# Designing a minibinder against a Marinobacter lipocalin-like protein

The target is a lipocalin-like protein from an unclassified Marinobacter, possibly one domain of it.

Target sequence: MTKFIFALTATLLLTACGSSNIEPFLGTWIEVKDNGYEQMTLTVTKDSSDKVNMLHDRIITKTNVTFLVSDEKLVDLRNDQTKFELDGDYLVTVDADPTRYQKK

Starting binder: SLKDFIDEKIAILKKGREDYKKSSDPIAVAKKMYKQIFSNADEDELNALADKIKKNGFENIFLLILAYLKRAQ

In silico complex, binder last:
């Protein structure tokens, strides 16, 4: 019984450790709008084991920013501010009026 | 309605073009106008807009934003 409990614990830890903490962020995210008004596309790619590059693409403008991934959050290394976080299946800006993005 | 929302943004764009022509700091006017149209634009995006205006001219950016807004209607 005790050895099976340790194996279950180790399996749970391996499952948590076996998932890249950057992987949930990777891909293309589309801004969610109730009225269909297209605003922003985010393209997130790997930079390193704990960092991602994000292309902010509104067609009119394009910007690229590198973030540190920490605890399902994206931290802007230029000012140590958390800018994005995961909320279920959404990527959400951390501000007073959050913007929500859904993975394509 | 979506039409009324977009018409408001087009009006902001048209006013911004006139203000741009008259201003002693046209880039600041353009950034303010853009933020009124795209309320979630951050400083990185506003600086990218400024660079695009310097490279391509404001009238090009005006037409791109106008086309964008009209397509949304």
């Amino acid at each position: 019984m005790t050895k099976f409990i340790f194996a279950l614990t180790a399996t749970l830890l391996l499952t948590a450790c076996g998932s890249s903490n950057i992987e949930p962020f990777l891909g293309t995210w589309i801004e969610v709008k109730d009225n269909g008004y297209e605003q922003m596309t985010l393209t997130v790619t790997k930079d390193s084991s704990d960092k991602v590059n994000m292309l902010h693409d509104r067609i009119i403008t394009k910007t690229n920013v590198t973030f540190l991934v920490s605890d399902e959050k994206l931290v802007d290394l230029r000012n140590d501010q958390t800018k994005f976080e995961l909320d279920g299946d959404y990527l959400v800006t951390v501000d007073a009026d959050p913007t929500r993005y859904q993975k394509k | 309605s979506l039409k009324d929302f977009i018409d408001e943004k087009i009006a902001i764009l048209k006013k911004g073009r006139e203000d741009y022509k008259k201003s002693s700091d046209p880039i600041a006017v353009a950034k303010k106008m853009y933020k009124q149209i795209f309320s979630n634009a951050d400083e990185d995006e506003l600086n990218a807009l400024a660079d695009k205006i310097k490279k391509n001219g404001f009238e090009n950016i005006f037409l791109l934003i106008l086309a964008y807004l009209k397509r949304a209607q």

All structures and binding outcomes here are computer predictions, not measurements.

## The binder's central loop and nearby helices

The first variant was I37→F/N40→H/A41→Q. Binder N40 had hydrogen-bonded to target E31, R58 and T99, while I37 grazed target Y37 and A41 grazed target R58. Predicted affinity was far lower, and no reliable pose emerged. Histidine may not reproduce the hydrogen bonds of the small asparagine amide, though the other changes could also have mattered.

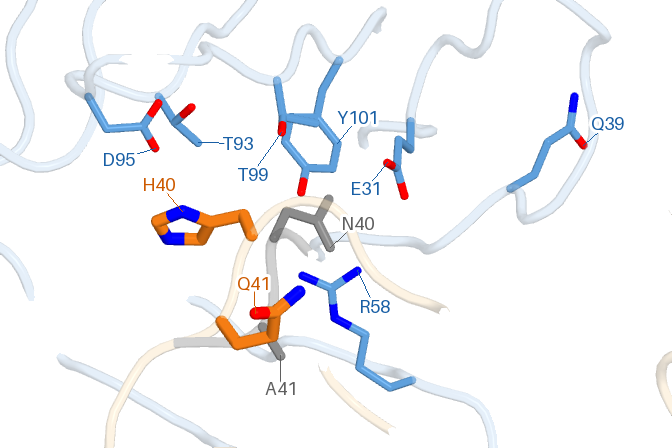
N40→H/A41→Q near target E31, R58 and T99, with old side chains gray, new ones orange and target residues blue. Each close-up shows one of several predicted models, with close polar atoms joined by dashes; the description keeps to bonds found in a majority of the models.

Next came I6→L/I37→V/L49→R. Binder I6 had rested against target Y37, with I37 and L49 only brushing the target. Computed binding fell steeply, leaving the pose uncertain. The contacts did not explain so large a loss.

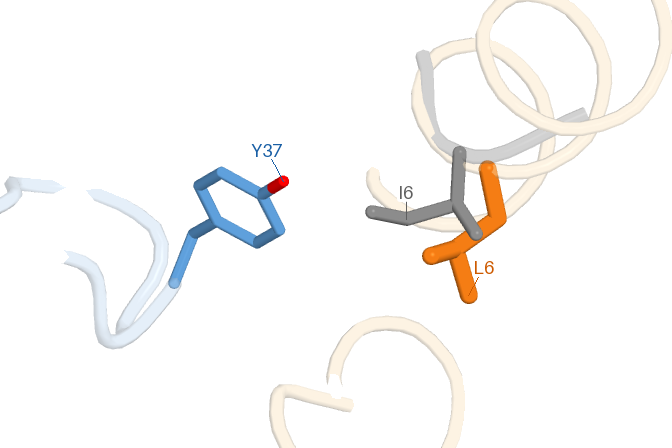
I6→L beside target Y37, laid onto the earlier pose.

In F38→N/A48→N/R71→E, binder F38 had nestled against target Y37, R58 and I60. A48 had skimmed target T61 to T63, and R71 had no lasting contact. The modelled interface deteriorated badly, with no dependable placement. Losing the phenyl ring from a largely nonpolar contact was a plausible cause.

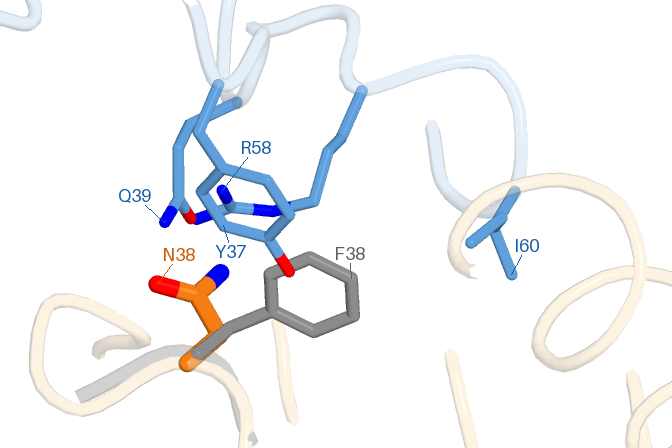
F38→N among target Y37, R58 and I60, laid onto the earlier pose.

## Around target Y37 and I60

F5→L/I65→L altered binder residues lying against target Y37 and I60, respectively. Predicted affinity was higher, and this became the running best. L5 reached target N35 as well as Y37, L65 kept I60, and binder K9 joined in at Y37, although F38 lost I60 and Y68 lost target E38. The leucines may have fitted better while keeping both patches hydrophobic.

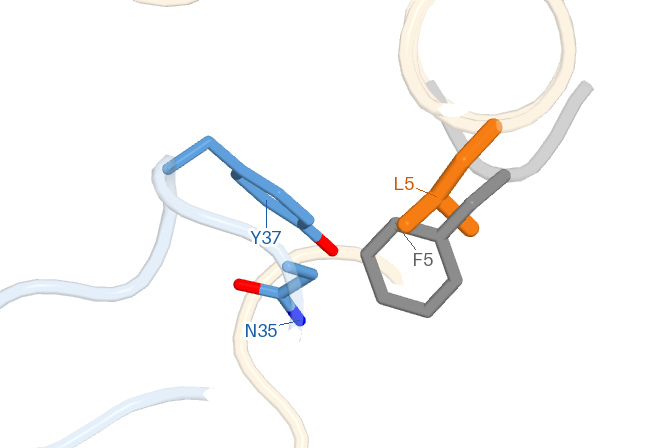
F5→L beside target N35 and Y37.

F38→H/A41→V/A48→Y replaced a binder ring now touching target Y37, E38 and R58, along with two alanines that made glancing contact. Computed binding went down. H38 hydrogen-bonded to target E38 but left Y37, and Y48 spread over target T61 to T63. Binder N40 lost its bonds to target E31 and R58, which may have outweighed the new contacts.

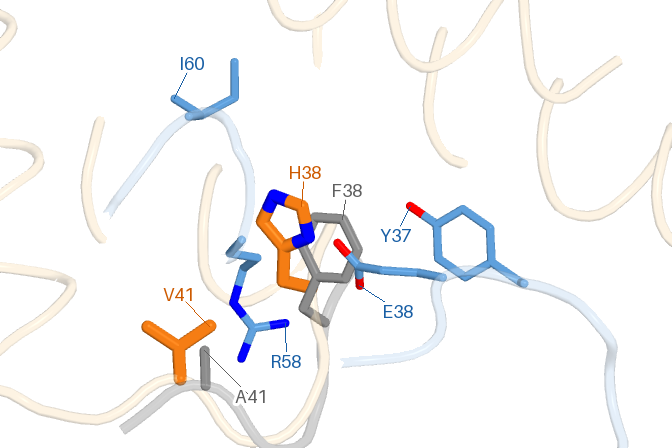
F38→H/A41→V near target Y37, E38, R58 and I60.

The next variant was K52→E/Y68→A/L69→M. Binder K52 and Y68 had leaned on target I60, Y68 had also hydrogen-bonded to the backbone of target Y37, and L69 had touched that tyrosine. The modelled interface improved, and all three changes were carried forward. E52 and M69 made only faint contact, but A68 met target I59, and binder I61 and L64 closed onto I60. Removing the bulky ring may have let helix 4 settle closer.

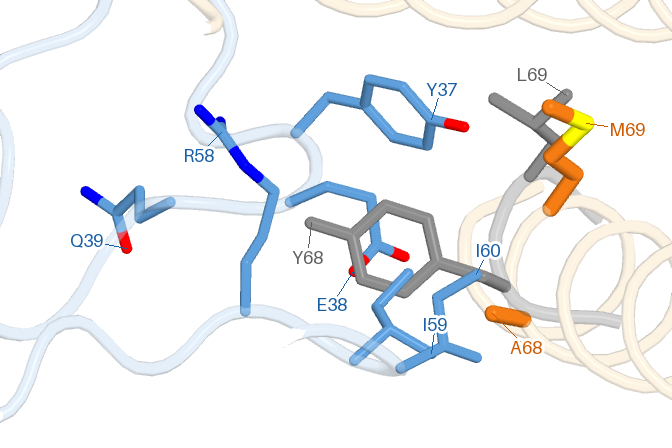
Y68→A/L69→M near target Y37, I59 and I60.

A41→D/D42→Y/A68→Y changed binder A68, which sat against target I59, and two loop residues with little or no contact. Predicted affinity dropped sharply. Y42 bonded to target H56 and Y68 touched target Y37 and I59, but binder N40 lost its bonds to target E31, R58 and T99. The neighboring changes may have displaced the loop.

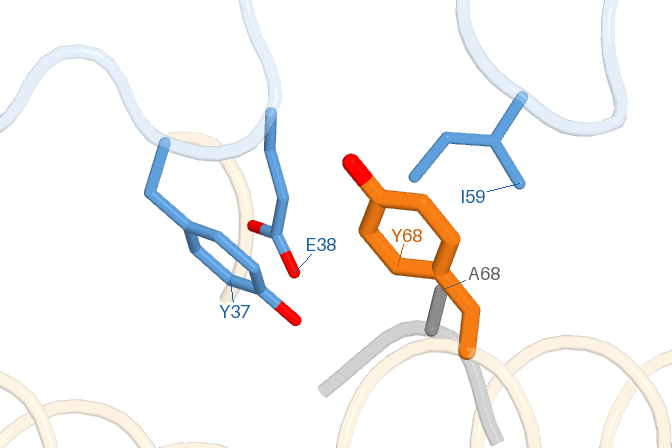
A68→Y near target Y37, E38 and I59.

## Binder helices 3 and 4

E45→W/A68→F/M69→F put aromatic rings at three binder positions. E45 had formed a salt bridge with target R58 and a hydrogen bond with T61, while A68 touched target I59 and M69 grazed Y37. Computed binding went far down, and the pose was unresolved. Tryptophan cannot pair with arginine's charge as glutamate does, and the rings may have crowded the interface.

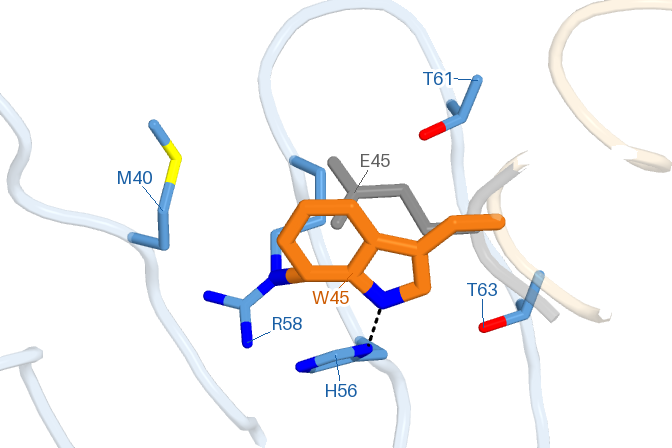
E45→W near target H56, R58 and T61.

In A48→Q/M69→Y/A72→V, binder A48 had contacted target T61, A72 had contacted target Y37, and M69 had only brushed it. The modelled interface deteriorated greatly. Yet Q48 extended along target T61 to T63, Y69 hydrogen-bonded to target E38, and V72 kept Y37. These added contacts did not account for the loss.

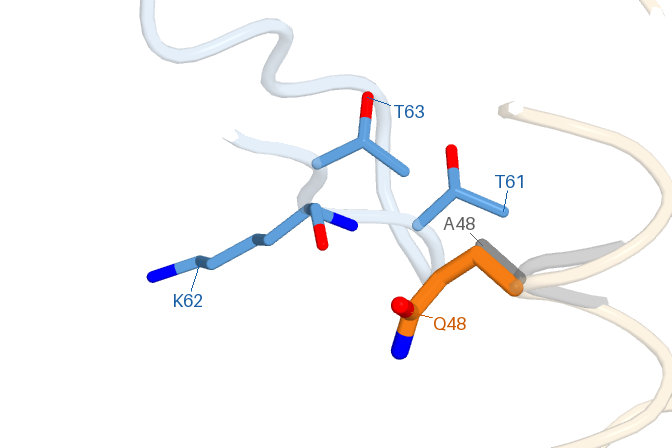
A48→Q beside target T61, K62 and T63.

A68→Y/M69→L restored the starting residues at binder positions touching target I59 and, lightly, Y37. Predicted affinity was much lower, even though Y68 regained its bond to the target Y37 backbone and L69 lay against that residue. Since E52 remained, the earlier gain probably came from A68, M69 or both.

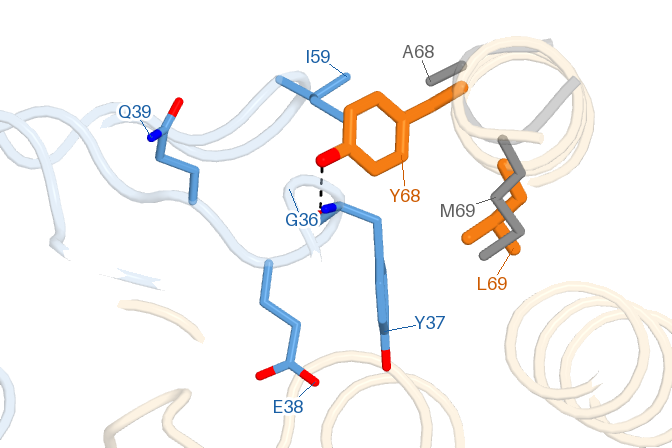
A68→Y/M69→L near target Y37, E38 and I59.

## Along target R58 to T61

Y34→F/N40→F/E45→D involved three hydrogen-bonding binder residues. Y34 had bonded to target T61 and touched I60, N40 had bridged target E31, R58 and T99, and E45 had engaged target R58 and T61. Computed binding plunged, with no trustworthy pose. The phenylalanine side chains could not make those bonds, and aspartate may have been too short.

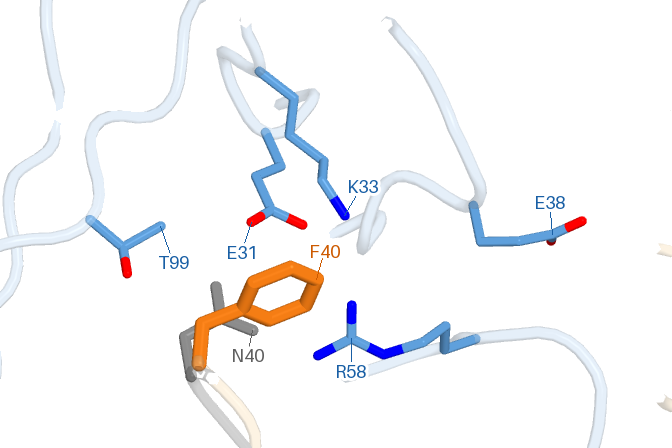
N40→F near target E31, R58 and T99, laid onto the earlier pose.

Y34→N/I61→V/L65→M changed three binder residues gathered on target I60, with Y34 also bonding to T61 and L65 touching I59. Predicted affinity was lower. V61 held on, but N34 lost steady contact, M65 only skimmed I60, and binder E45 lost its bond to target T61. Thinner coverage of the target isoleucines was a likely reason.

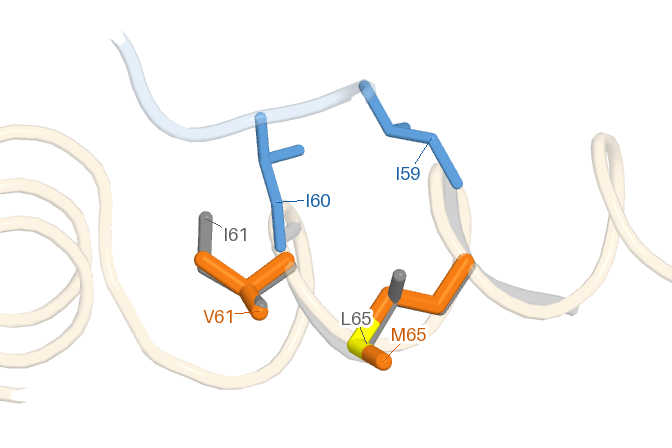
L65→M/I61→V beside target I59 and I60.

In L49→A/I61→V/L64→K, binder I61 and L64 had pressed on target I60, and L49 had grazed I60 and T61. Computed binding went up, giving a new running best. V61 and K64 both kept I60, lysine presumably through its aliphatic stem. Binder Y34 gained packing against target T61, while E45 lost its hydrogen bond there. Smaller side chains may have eased the fit, though no change was isolated.

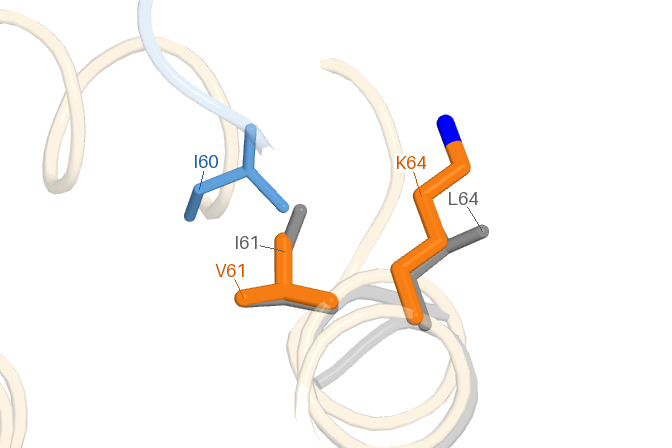
L64→K/I61→V beside target I60.

Y34→F/E45→F/E52→W followed. Binder Y34 had held target I60 and T61, E45 had paired with target R58, and E52 had brushed I60. The modelled interface deteriorated severely and had no settled pose. Removing both the tyrosine hydroxyl and the salt bridge probably cost important polar anchors.

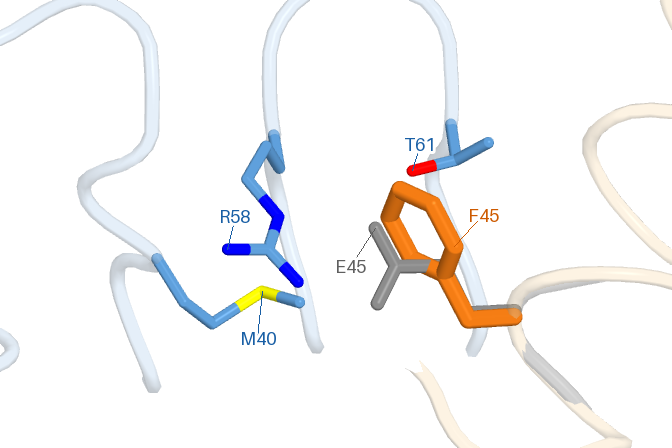
E45→F near target M40, R58 and T61, laid onto the earlier pose.

E52→L/A68→Y changed binder residues that lightly touched target I60 and rested on I59, respectively. Computed binding declined. L52 gained a firmer contact with I60 and Y68 reached target Y37, but binder V61 lost I60 and L65 lost I59. The ring may have propped helix 4 away from the isoleucines.

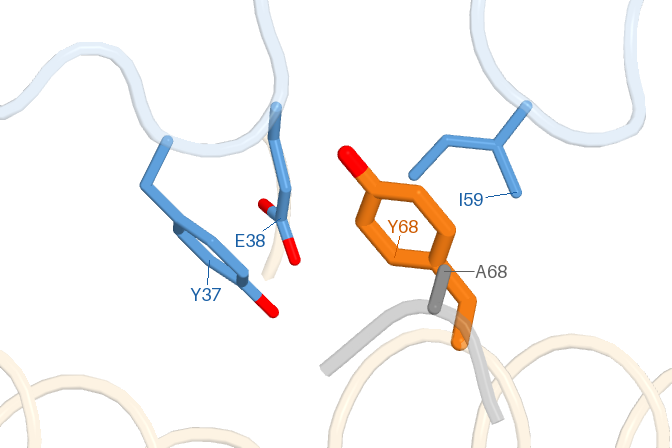
A68→Y near target Y37, E38 and I59.

In Y34→K/F38→R/L65→P, binder Y34 had covered target I60 and T61, F38 had touched target Y37, R58 and I59, and L65 had spanned I59 and I60. Predicted affinity fell heavily, and the binder could not be placed reliably. Positive charges near target R58 may have been unfavorable, and proline could have disrupted helix 4.

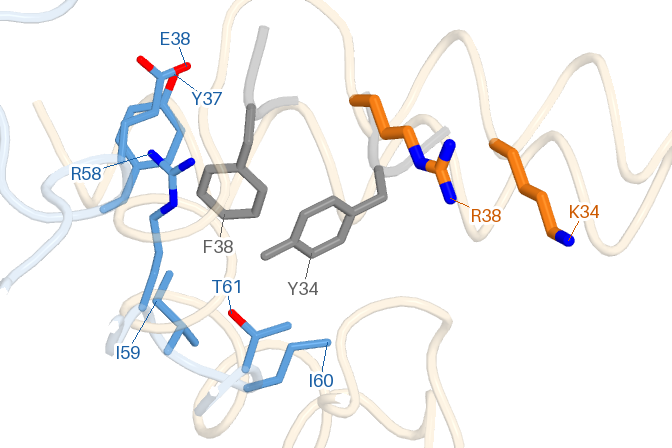
Y34→K/F38→R near target Y37 and R58 to T61, laid onto the earlier pose.

E45→Q/L65→I/A68→F altered the binder's salt bridge to target R58, L65's contact with target I59 and I60, and A68's contact with I59. Computed binding went down substantially. Q45 touched target H56 instead of R58, I65 kept only I60, and F68 met target Y37 and I59. The lost charge and the added bulk were both plausible causes.

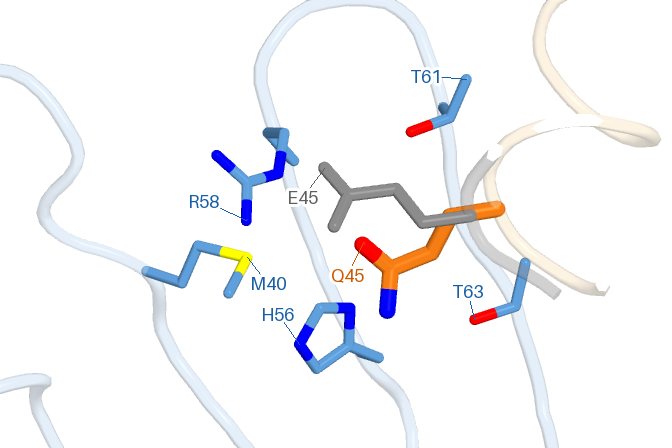
E45→Q near target H56, R58 and T61.

## What the predictions favor

The overall best combined F5→L/I65→L, K52→E/Y68→A/L69→M and L49→A/I61→V/L64→K. Its predicted affinity was far higher than the starting binder's, and its interface was modelled with confidence.

Final binder: SLKDLIDEKIAILKKGREDYKKSSDPIAVAKKMYKQIFSNADEDELNAAADEIKKNGFENVFLKLLAAMKRAQ

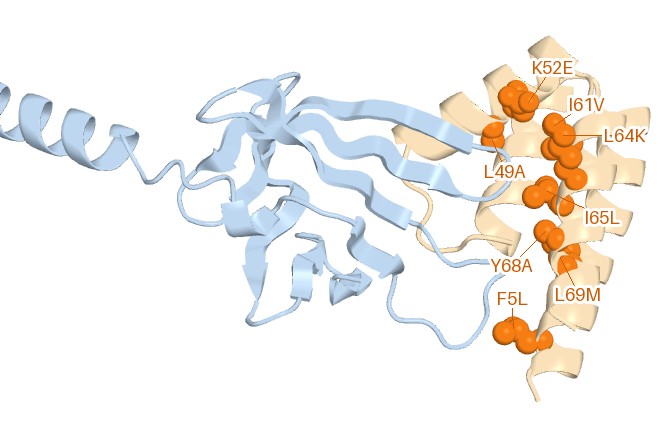
The final complex, with the target pale blue, the binder pale orange and side chains that differ from the start as orange spheres.

Because changes came in groups, preferences at single positions remain inferences. The predictions favor compact nonpolar contact with target I59 and I60, supplied by binder V61, L65, A68 and probably the stem of K64. Target Y37 was covered by binder I6, K9, A72 and the ring of F38, which also reached target R58 and I59.

For polar contacts, they favor asparagine at binder 40 for target E31, R58 and T99, glutamate at 45 for target R58, and tyrosine at 34 for target T61. Binder D44 paired with target R78, despite lying near the like charge of target D76, and was never varied.

The predictions argue against replacing those polar anchors, putting polar residues at binder 38, enlarging A48 or returning an aromatic ring to 68. Extra contacts from larger side chains repeatedly came with lower predicted affinity, so a close fit that preserves the anchors appears to suit this target best.